The target was a DUF5678 domain-containing protein from a Chloroflexota bacterium.

Target sequence: MQTIVVEPKVFEDLQREAQSQARNVNELVNETLANYLKARRHERIQDEIRAYIALHAKLKEKYLGEWVAIYEHQLVDHDPETINLYRRVRAKYGNAPVLIRQVEPEPDSIIWVRTPSTGKIVLIA

Starting antibody Fv, each chain numbered sequentially: VH: QVQLQQSGTELMRPGASVKISCKAFGYTSTDYYINWMKQRPGQGLDWIGYIRLSSGSTTNNRKFKGKATLTVDRSSSTAYMELSSLTSEDSAVYYCARGYEYDLYSDYWGQGTLVTVSA VL: DIVLTQSPTYLAVSLGQRATISCRASESVDYNGDIYMHWYQQKPGQPPKLLIYRASELASGIPARFSGSGSRTDFTLTINPVETDDVATYYCQQNVPFHGTFGSGTKLEIK

Structure prediction before any mutation:
């Protein structure tokens, strides 16, 4: 178990919010932090998508139809078969937000998908 | 409403080829994929591959490399799967289903196409 | 390929009781903050129907008595309470990333 220090005013506000939702404050805090971290991970993937778009012309020259891994805005690996690429990426980068995608003939537009379960694509201005 | 309509039952001889169609009806984004699945009688589902409608790009299960070829006609919103060098092992119901780019779960399925291969 | 092992293969449950179906993946299906595990129901002579996507999200039009849970390699589909309409075969599916495999299926029957 790990602990963090929360300012008294913030903690009081968290308790008030949990009470208004009829929830345990620990549950509220843990869910909120998990959602924050998930959102941060999705934002980092969006940045890697932007990097893919910027790299597209060069990626297309060498790897059209292959799968590429983009991390920290750079091509870090590629493979004709996605499962082979996925396994290497997981072995080397663990849970880091690595973009894996197929190199298409055209670059994609910048895409942010807030609710992928609906299939909607939301462009971020 | 999105609907996927597949071509009808195919009765085939060993060594032949067959081409199955899957036509999308209703509003469909170009970001969708068509997954193809094989189901032998009384058995589970095997994923064959998918094709992205917008680009024609494919990813195939290695088990079906050289057996199944996926194509798309974007003007008619129709995906195709061609099975080559048919054997009795290819006798099955074949399904197409719509997938999303990020999750590729299949929310709308075609009715299935029965392919029977017999001498 | 990521192998999905479903248990049990056959499940008999009394009406009104809870049914629990397990799916175990040979490798983690959690990737980039998302879970790539999905559940389908298939009745004889029909195509599969999506029940649960991303481990726990209820698909449109599916009754709330269906639920899913799990992460990484261990996943569960729960039906509570079981009704006669639930007699079917249930499949789990993963697709991390862009390479799908299905479980072998669990056939649910009413005692």
């Amino acid at each position: 178990m790990q602990t963090i220090v929360v300012e008294p005013k913030v903690f009081e506000d968290l308790q008030r919010e949990a009470q208004s939702q009829a929830r345990n404050v620990n549950e509220l805090v843990n869910e909120t932090l998990a959602n924050y971290l998930k959102a941060r991970r999705h934002e980092r993937i969006q940045d890697e998508i932007r990097a893919y778009i910027a790299l597209h012309a060069k990626l297309k020259e060498k790897y059209l139809g292959e799968w590429v891994a983009i991390y920290e805005h750079q091509l870090v690996d590629h493979d004709p078969e996605t499962i082979n690429l996925y396994r290497r990426v997981r072995a080397k980068y663990g849970n880091a937000p690595v973009l894996i995608r197929q190199v298409e003939p055209e670059p994609d537009s910048i895409i942010w998908v807030r609710t992928p379960s609906t299939g909607k694509i939301v462009l971020i201005a | 409403q999105v609907q996927l309509q597949q071509s009808g039952t195919e009765l085939m001889r060993p060594g032949a080829s067959v081409k199955i169609s899957c036509k999308a009806f209703g509003y469909t984004s170009t970001d969708y994929y068509i997954n193809w699945m094989k189901q032998r009688p009384g058995q589970g589902l095997d994923w064959i591959g998918y094709i992205r409608l917008s680009s024609g790009s494919t990813t195939n299960n290695r088990k079906f490399k050289g057996k199944a070829t996926l194509t798309v006609d974007r003007s008619s919103s129709t995906a195709y799967m061609e099975l080559s060098s048919l054997t009795s092992e290819d006798s099955a119901v074949y399904y197409c289903a719509r997938g999303y780019e990020y999750d590729l779960y299949s929310d709308y399925w075609g009715q299935g196409t029965l392919v029977t291969v017999s001498a | 390929d990521i192998v999905l092992t479903q248990s049990p293969t056959y499940l008999a449950v009394s009406l009104g009781q809870r049914a629990t179906i397990s799916c175990r993946a040979s490798e983690s299906v959690d990737y980039n903050g998302d879970i790539y595990m999905h559940w389908y129901q298939q009745k004889p002579g029909q195509p599969p129907k999506l029940l649960i996507y991303r481990a726990s999200e209820l698909a449109s039009g599916i009754p709330a008595r269906f639920s899913g849970s799990g992460s990484r390699t261990d996943f569960t589909l729960t039906i509570n309470p079981v009704e006669t309409d639930d007699v079917a075969t249930y499949y789990c599916q993963q697709n991390v990333p862009f390479h799908g495999t299905f479980g072998s299926g669990t056939k649910l029957e009413i005692k």

All structures and binding outcomes here were predicted by computation, and none was measured experimentally.

## Mutant 1

Heavy-chain R52F + Y102F altered two loops. Arg52 had formed a salt bridge with target Glu104 while lying near the like-charged target Arg101; Tyr102 had no steady contact. The mutations left the binder weaker in prediction, and were dropped.

Both phenylalanines packed on target Trp112, but the salt bridge disappeared, as did the hydrogen bonds from heavy-chain Ser55 and Ser57 to target Glu104. Aromatic packing apparently could not replace this polar network.

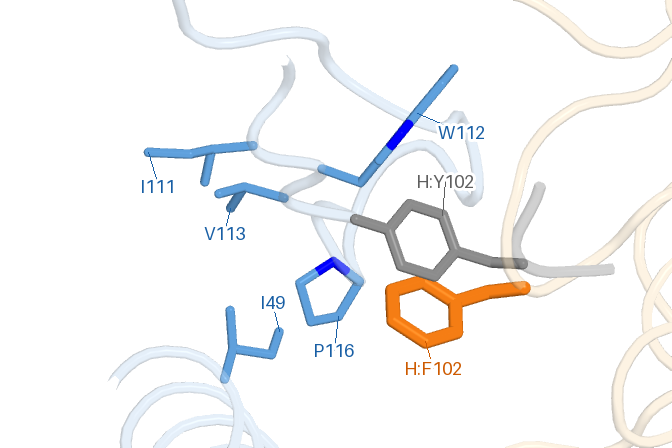
Heavy-chain Y102F near target Trp112 and Pro116, with the old side chain gray, the new one orange and target residues blue. Throughout, dashed lines are the polar contacts of just the one model drawn; only those that persist from model to model count as bonds in the text.

## Mutant 2

In light-chain E27K + Y31I, Glu27 had paired with target Arg87. Tyr31 had packed on target Tyr86, Arg90 and Ile100 and hydrogen-bonded to the backbone of target Val98. With these mutations, predicted binding came out far weaker than for the parent, which was kept.

No reliable complex emerged. Lysine would face a like charge, and isoleucine lacks tyrosine's ring and hydroxyl, so either could have been responsible.

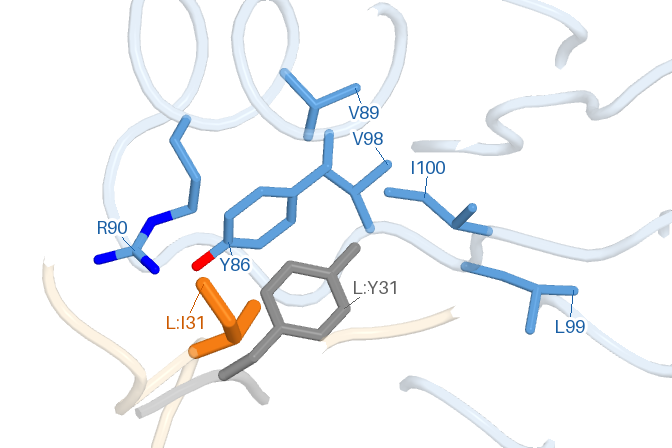
Light-chain Y31I laid onto the parent's pose, with target Tyr86, Arg90, Val98 and Ile100.

## Mutant 3

The binder was changed by heavy-chain S57Y + light-chain G33R. Ser57 had hydrogen-bonded to target Glu104, and Gly33 had grazed target Lys38 and Arg41. What followed for predicted binding was impairment, and the parent stayed.

The mutant could not be placed with confidence. Tyrosine may have been too long to preserve serine's hydrogen bond, while arginine brought positive charge to an already positive helix.

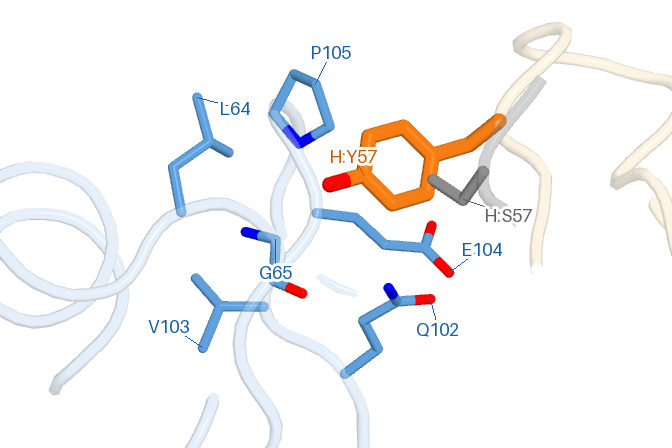
Heavy-chain S57Y beside target Gln102, Glu104 and Pro105.

## Mutant 4

Heavy-chain Y50N + light-chain N32K replaced a tyrosine resting on target Trp67 and an asparagine that packed on target Ile45 and hydrogen-bonded to the target's Val98 backbone. The pair left a much weaker predicted binder and was discarded.

The binding geometry was uncertain. Plausible causes were the missing aromatic ring at heavy-chain position 50 and repulsion between the new lysine and target Lys38 and Arg41.

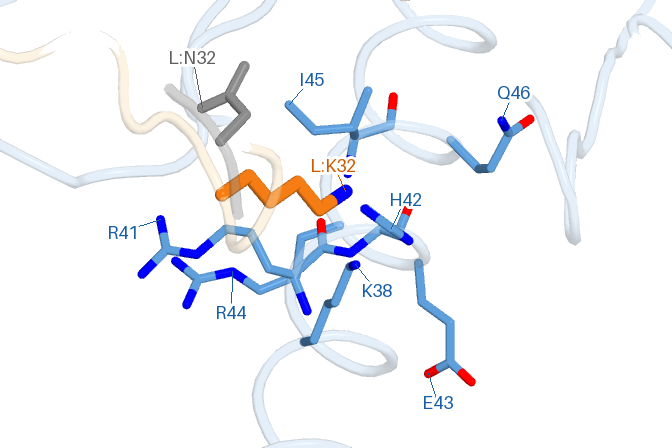
Light-chain N32K laid onto the parent's pose, with target Lys38, Arg41, His42 and Ile45.

## Mutant 5

Light-chain V96P + P97D changed neighbors that both packed on target Tyr86. Pro97 also touched target Ile100 and made a backbone hydrogen bond to target Thr82. With this pair, computed binding came out about equal to that of the parent, which was retained.

Both new residues still met target Tyr86, but the pose shifted and position 97 lost its other contacts. Heavy-chain Glu101 and Tyr102 gained polar contacts with target Arg101, perhaps offsetting the losses.

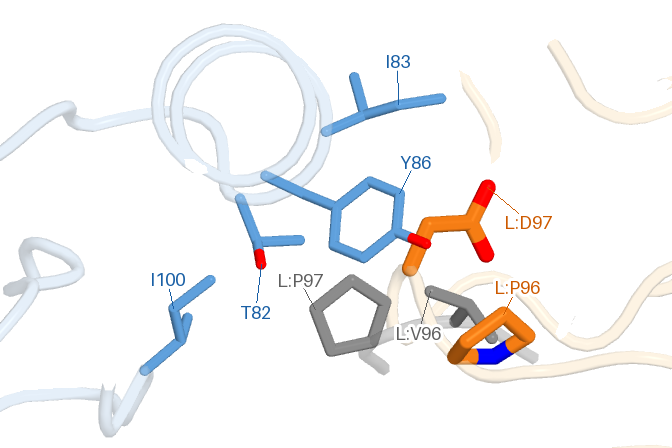
Light-chain V96P + P97D with target Thr82, Ile83, Tyr86 and Ile100.

## Mutant 6

The next mutations were heavy-chain Y105R + light-chain D30N. Tyr105 had no steady partner, and Asp30 made a backbone hydrogen bond to target Arg90. No net effect on predicted binding followed, so neither was adopted.

Arg105 only brushed target Thr118, and Asn30 kept the hydrogen bond. A bond made through the backbone can survive a side-chain change, which probably explained why the negative charge was dispensable.

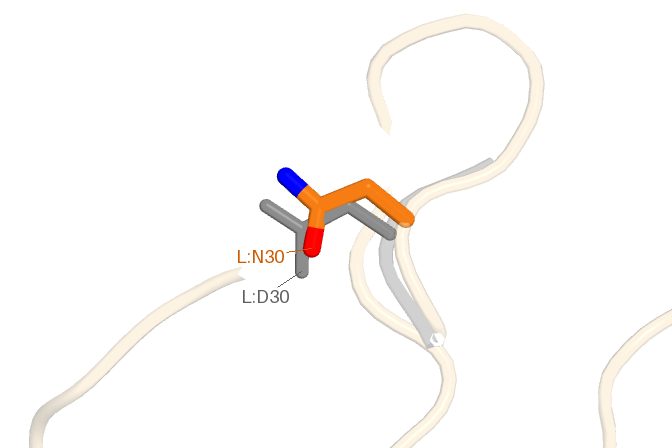
Light-chain D30N, with no target residue close enough to be drawn.

## Mutant 7

Heavy-chain E101Y + light-chain P97S replaced a glutamate with no steady contact and the proline that met target Thr82, Tyr86 and Ile100. These mutations left the binder stronger in prediction, and the mutant became the parent.

The pose shifted, with Tyr101 lightly touching target Arg101, Gln102 and Glu104. Ser97 kept the backbone bond to target Thr82 and the packing on Tyr86, but lost Ile100. The contacts did not explain the gain, and neither mutation could be credited alone.

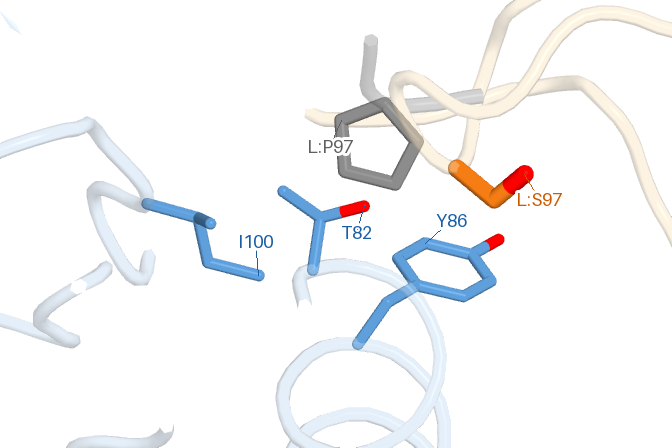
Light-chain P97S with target Thr82, Tyr86 and Ile100.

## Mutant 8

Heavy-chain G99A + D103N lay in CDR-H3, where Gly99 had no steady contact and Asp103 skimmed target Thr115 and Ser117. With both mutations, modelled binding came out level with the parent's, and they were set aside.

Neither new residue engaged the target consistently, although the pose moved and light-chain Asp34 gained packing on target His42. Both positions seemed peripheral.

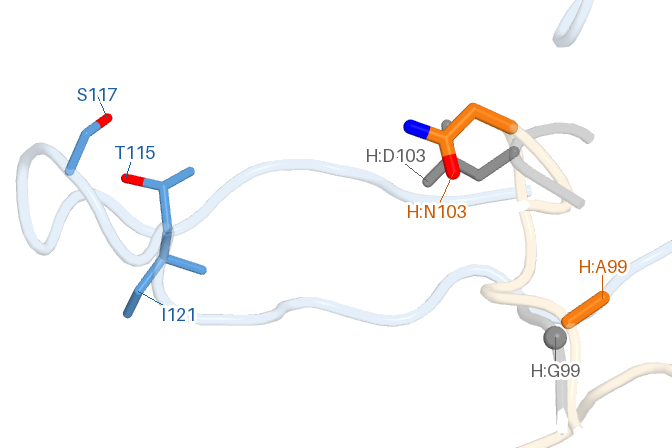
Heavy-chain G99A + D103N with target Thr115, Ser117 and Ile121.

## Mutant 9

The binder was changed by light-chain G33L + F98H. Gly33 had lain at the edge of target Lys38, Arg41 and His42, while Phe98 packed on target Trp67, Thr82 and Ile100. What followed was enhancement of predicted binding, and this mutant became the parent.

Leu33 packed on target Leu37, Lys38 and Arg41, whereas His98 retained only target Trp67. Light-chain Asn32 gained packing on target Arg41, and light-chain Asp34 moved its salt bridge from target Lys38 to Arg114. Lysine and arginine have nonpolar stems that leucine can cover without the repulsion Arg33 would have met. That was a plausible source of the gain, though G33L was not tested alone.

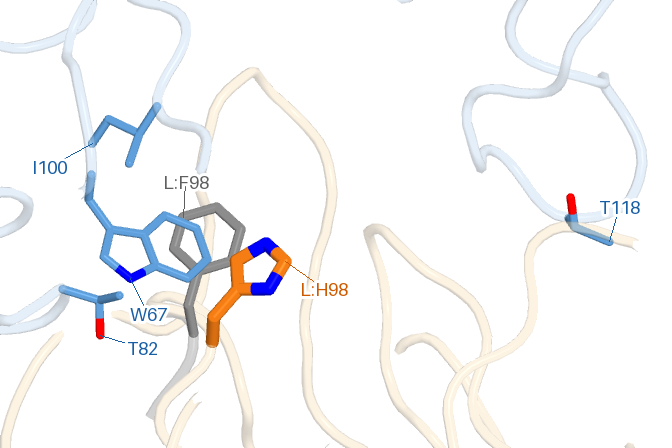
Light-chain F98H with target Trp67, Thr82, Ile100 and Thr118.

## Mutant 10

In heavy-chain Y50R + light-chain D34A, Tyr50 by now only grazed target Trp67, while Asp34 hydrogen-bonded to target His42 and paired with target Arg114. The mutations left a far weaker predicted binder and were rejected.

Arg50 likewise grazed target Trp67, and Ala34 packed on target Arg41 but made no polar contacts. The pose shifted, separating light-chain Asn32 from target Arg41 and light-chain Leu33 from target Leu37. Removing the aspartate may have loosened this loop, although losing the ring at heavy-chain position 50 could also have mattered.

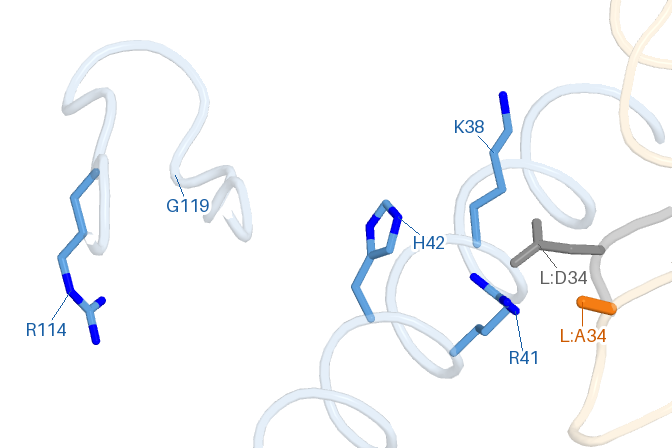
Light-chain D34A with target Lys38, Arg41, His42 and Arg114.

## Mutant 11

Heavy-chain Y100W + light-chain R54Q came next. Tyr100 had no steady contact; Arg54 hydrogen-bonded to the backbone of target Thr118 and Gly119 but sat near target Arg114. With these mutations, predicted binding came out much like that of the parent, which stayed.

Trp100 just reached target Thr118, and Gln54 made no lasting contact. Relief of the repulsion between arginines may have balanced the lost hydrogen bonds.

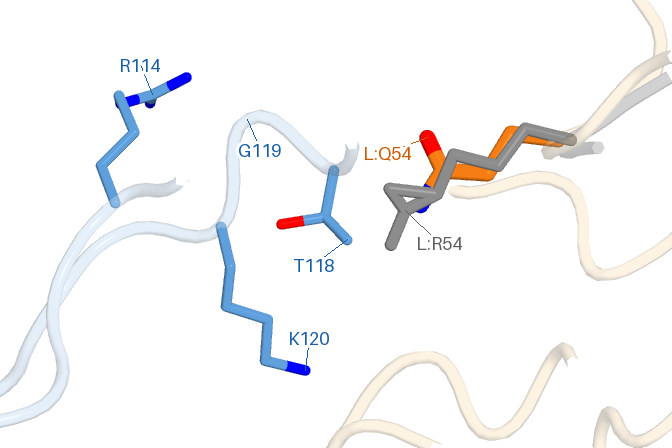
Light-chain R54Q with target Arg114, Thr118 and Gly119.

## Mutant 12

The parent was altered by heavy-chain Y33F + light-chain S97A, each removing a hydroxyl. Tyr33 had brushed target Glu104, and Ser97 contacted target Thr82 and Tyr86. There was no net effect on computed binding, and the parent was kept.

Phe33 had no steady contact, while Ala97 preserved both the backbone bond and the packing. Neither hydroxyl appeared necessary.

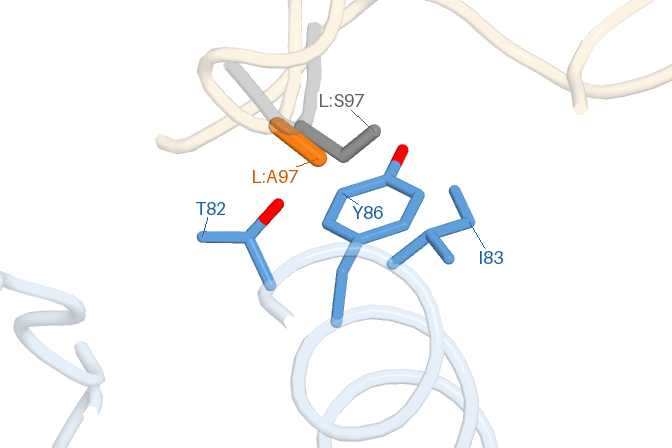
Light-chain S97A with target Thr82, Ile83 and Tyr86.

## Mutant 13

Light-chain D34Q + S97L replaced the aspartate bound to target His42 and Arg114 and the serine against target Thr82 and Tyr86. The pair left the binder weaker in prediction and was not carried forward.

Gln34 made no steady contact. Leu97 kept serine's contacts and added target Ile100, but heavy-chain Arg52 lost its packing on target Glu104. The longer, neutral glutamine probably suited the basic patch poorly, though leucine's bulk may also have contributed.

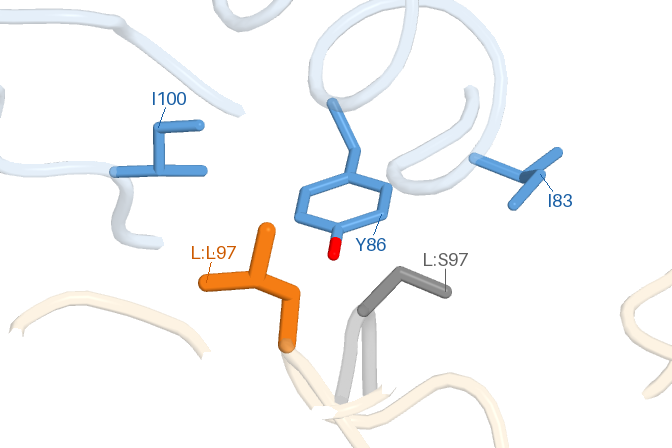
Light-chain S97L with target Ile83, Tyr86 and Ile100.

## Mutant 14

Heavy-chain Y50W + Y100W enlarged two rings. Tyr50 had lightly touched target Trp67, and Tyr100 had no steady partner. With both tryptophans, predicted binding came out about equal to the parent's, and neither was kept.

Trp50 packed on target Trp67, displacing no more than it seemed to supply, as heavy-chain Thr59 lost that same contact; Trp100 remained unengaged. Position 50 thus tolerated another aromatic residue. Light-chain Asp34 lost its salt bridge to target Arg114, suggesting that this particular pairing was not essential.

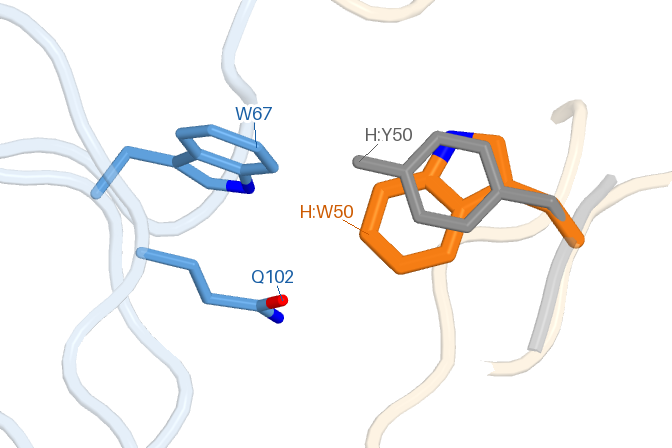
Heavy-chain Y50W with target Trp67 and Gln102.

## Mutant 15

The binder was changed by heavy-chain Y100F + light-chain S97R. Tyr100 had no consistent contact, whereas Ser97 sat against target Thr82 and Tyr86. Severe impairment of predicted binding followed, and the parent remained.

No dependable pose was found. Since heavy-chain position 100 had tolerated tryptophan, Arg97 was the likelier cause, placing a long, positive side chain near target Arg87 and Arg90.

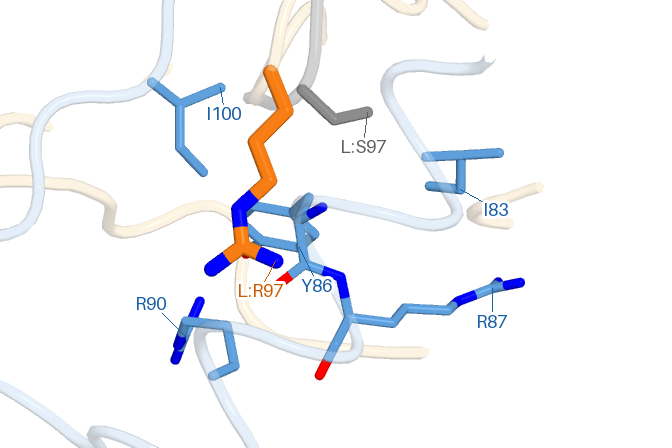
Light-chain S97R laid onto the parent's pose, with target Tyr86, Arg87 and Arg90.

## Mutant 16

In heavy-chain D31L + light-chain S97F, Asp31 had packed on target Trp112, and Ser97 had met target Thr82 and Tyr86. The mutations left a weaker predicted binder and were dropped.

Leu31 packed on target Ile124 instead. Phe97 kept serine's contacts and added target Ile83 and Arg90, but light-chain Tyr31 lost its packing on target Arg90, and light-chain Val96 on target Tyr86. The ring may have crowded out its neighbors, although D31L could have shared the blame.

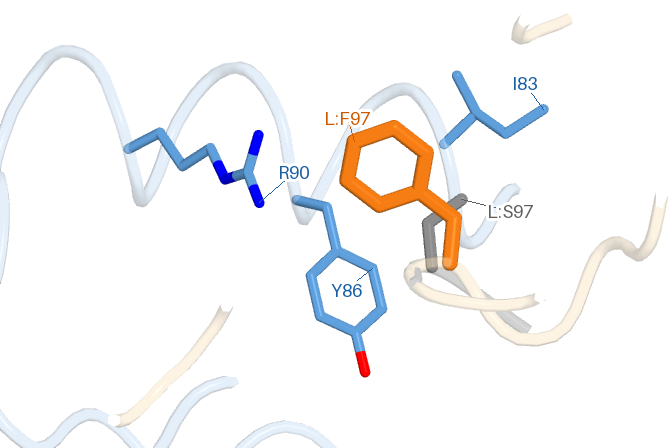
Light-chain S97F with target Ile83, Tyr86 and Arg90.

## The resulting design

The best design was mutant 9, carrying heavy-chain E101Y and light-chain G33L + P97S + F98H. It was predicted to bind far better than the starting antibody, with moderate confidence in the modelled interface.

Final sequence: VH: QVQLQQSGTELMRPGASVKISCKAFGYTSTDYYINWMKQRPGQGLDWIGYIRLSSGSTTNNRKFKGKATLTVDRSSSTAYMELSSLTSEDSAVYYCARGYYYDLYSDYWGQGTLVTVSA VL: DIVLTQSPTYLAVSLGQRATISCRASESVDYNLDIYMHWYQQKPGQPPKLLIYRASELASGIPARFSGSGSRTDFTLTINPVETDDVATYYCQQNVSHHGTFGSGTKLEIK

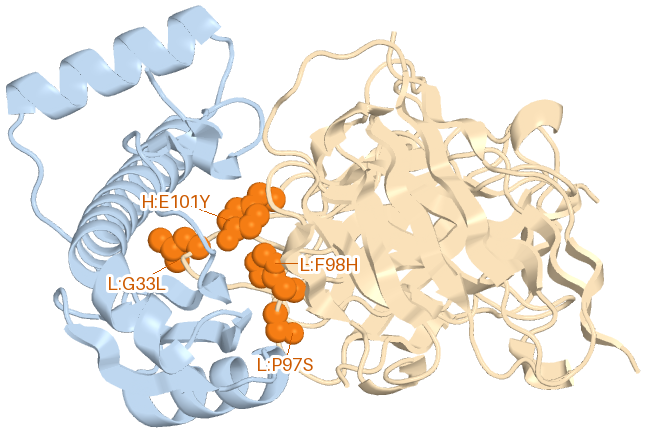
The final complex, with the target pale blue, the binder pale orange and side chains that differ from the start as orange spheres.

## What the predictions favored

Because mutations came in pairs, the preferences at single positions remained inferences. Light-chain CDR-L1 carried much of the interface. The predictions favored acidic Glu27 opposite target Arg87, aromatic Tyr31 against target Tyr86, Arg90 and Ile100, and neutral, polar Asn32 reaching the target's Val98 backbone. They also favored nonpolar Leu33 along target Leu37, Lys38 and Arg41, and Asp34 beside target His42. In CDR-L3, a small serine or alanine suited position 97, and histidine served at 98 against target Trp67.

On the heavy chain, they favored Arg52, Ser55 and Ser57 around target Glu104, and an aromatic residue at position 50 near target Trp67. Tyr101 accompanied a gain, while positions 99, 100, 103 and 105 appeared tolerant.

The changes to avoid were positive charges at light-chain positions 27, 32, 33 and 97, all near the target's basic helices, bulky residues at light-chain position 97, replacement of light-chain Asp34, and disruption of the polar network around target Glu104.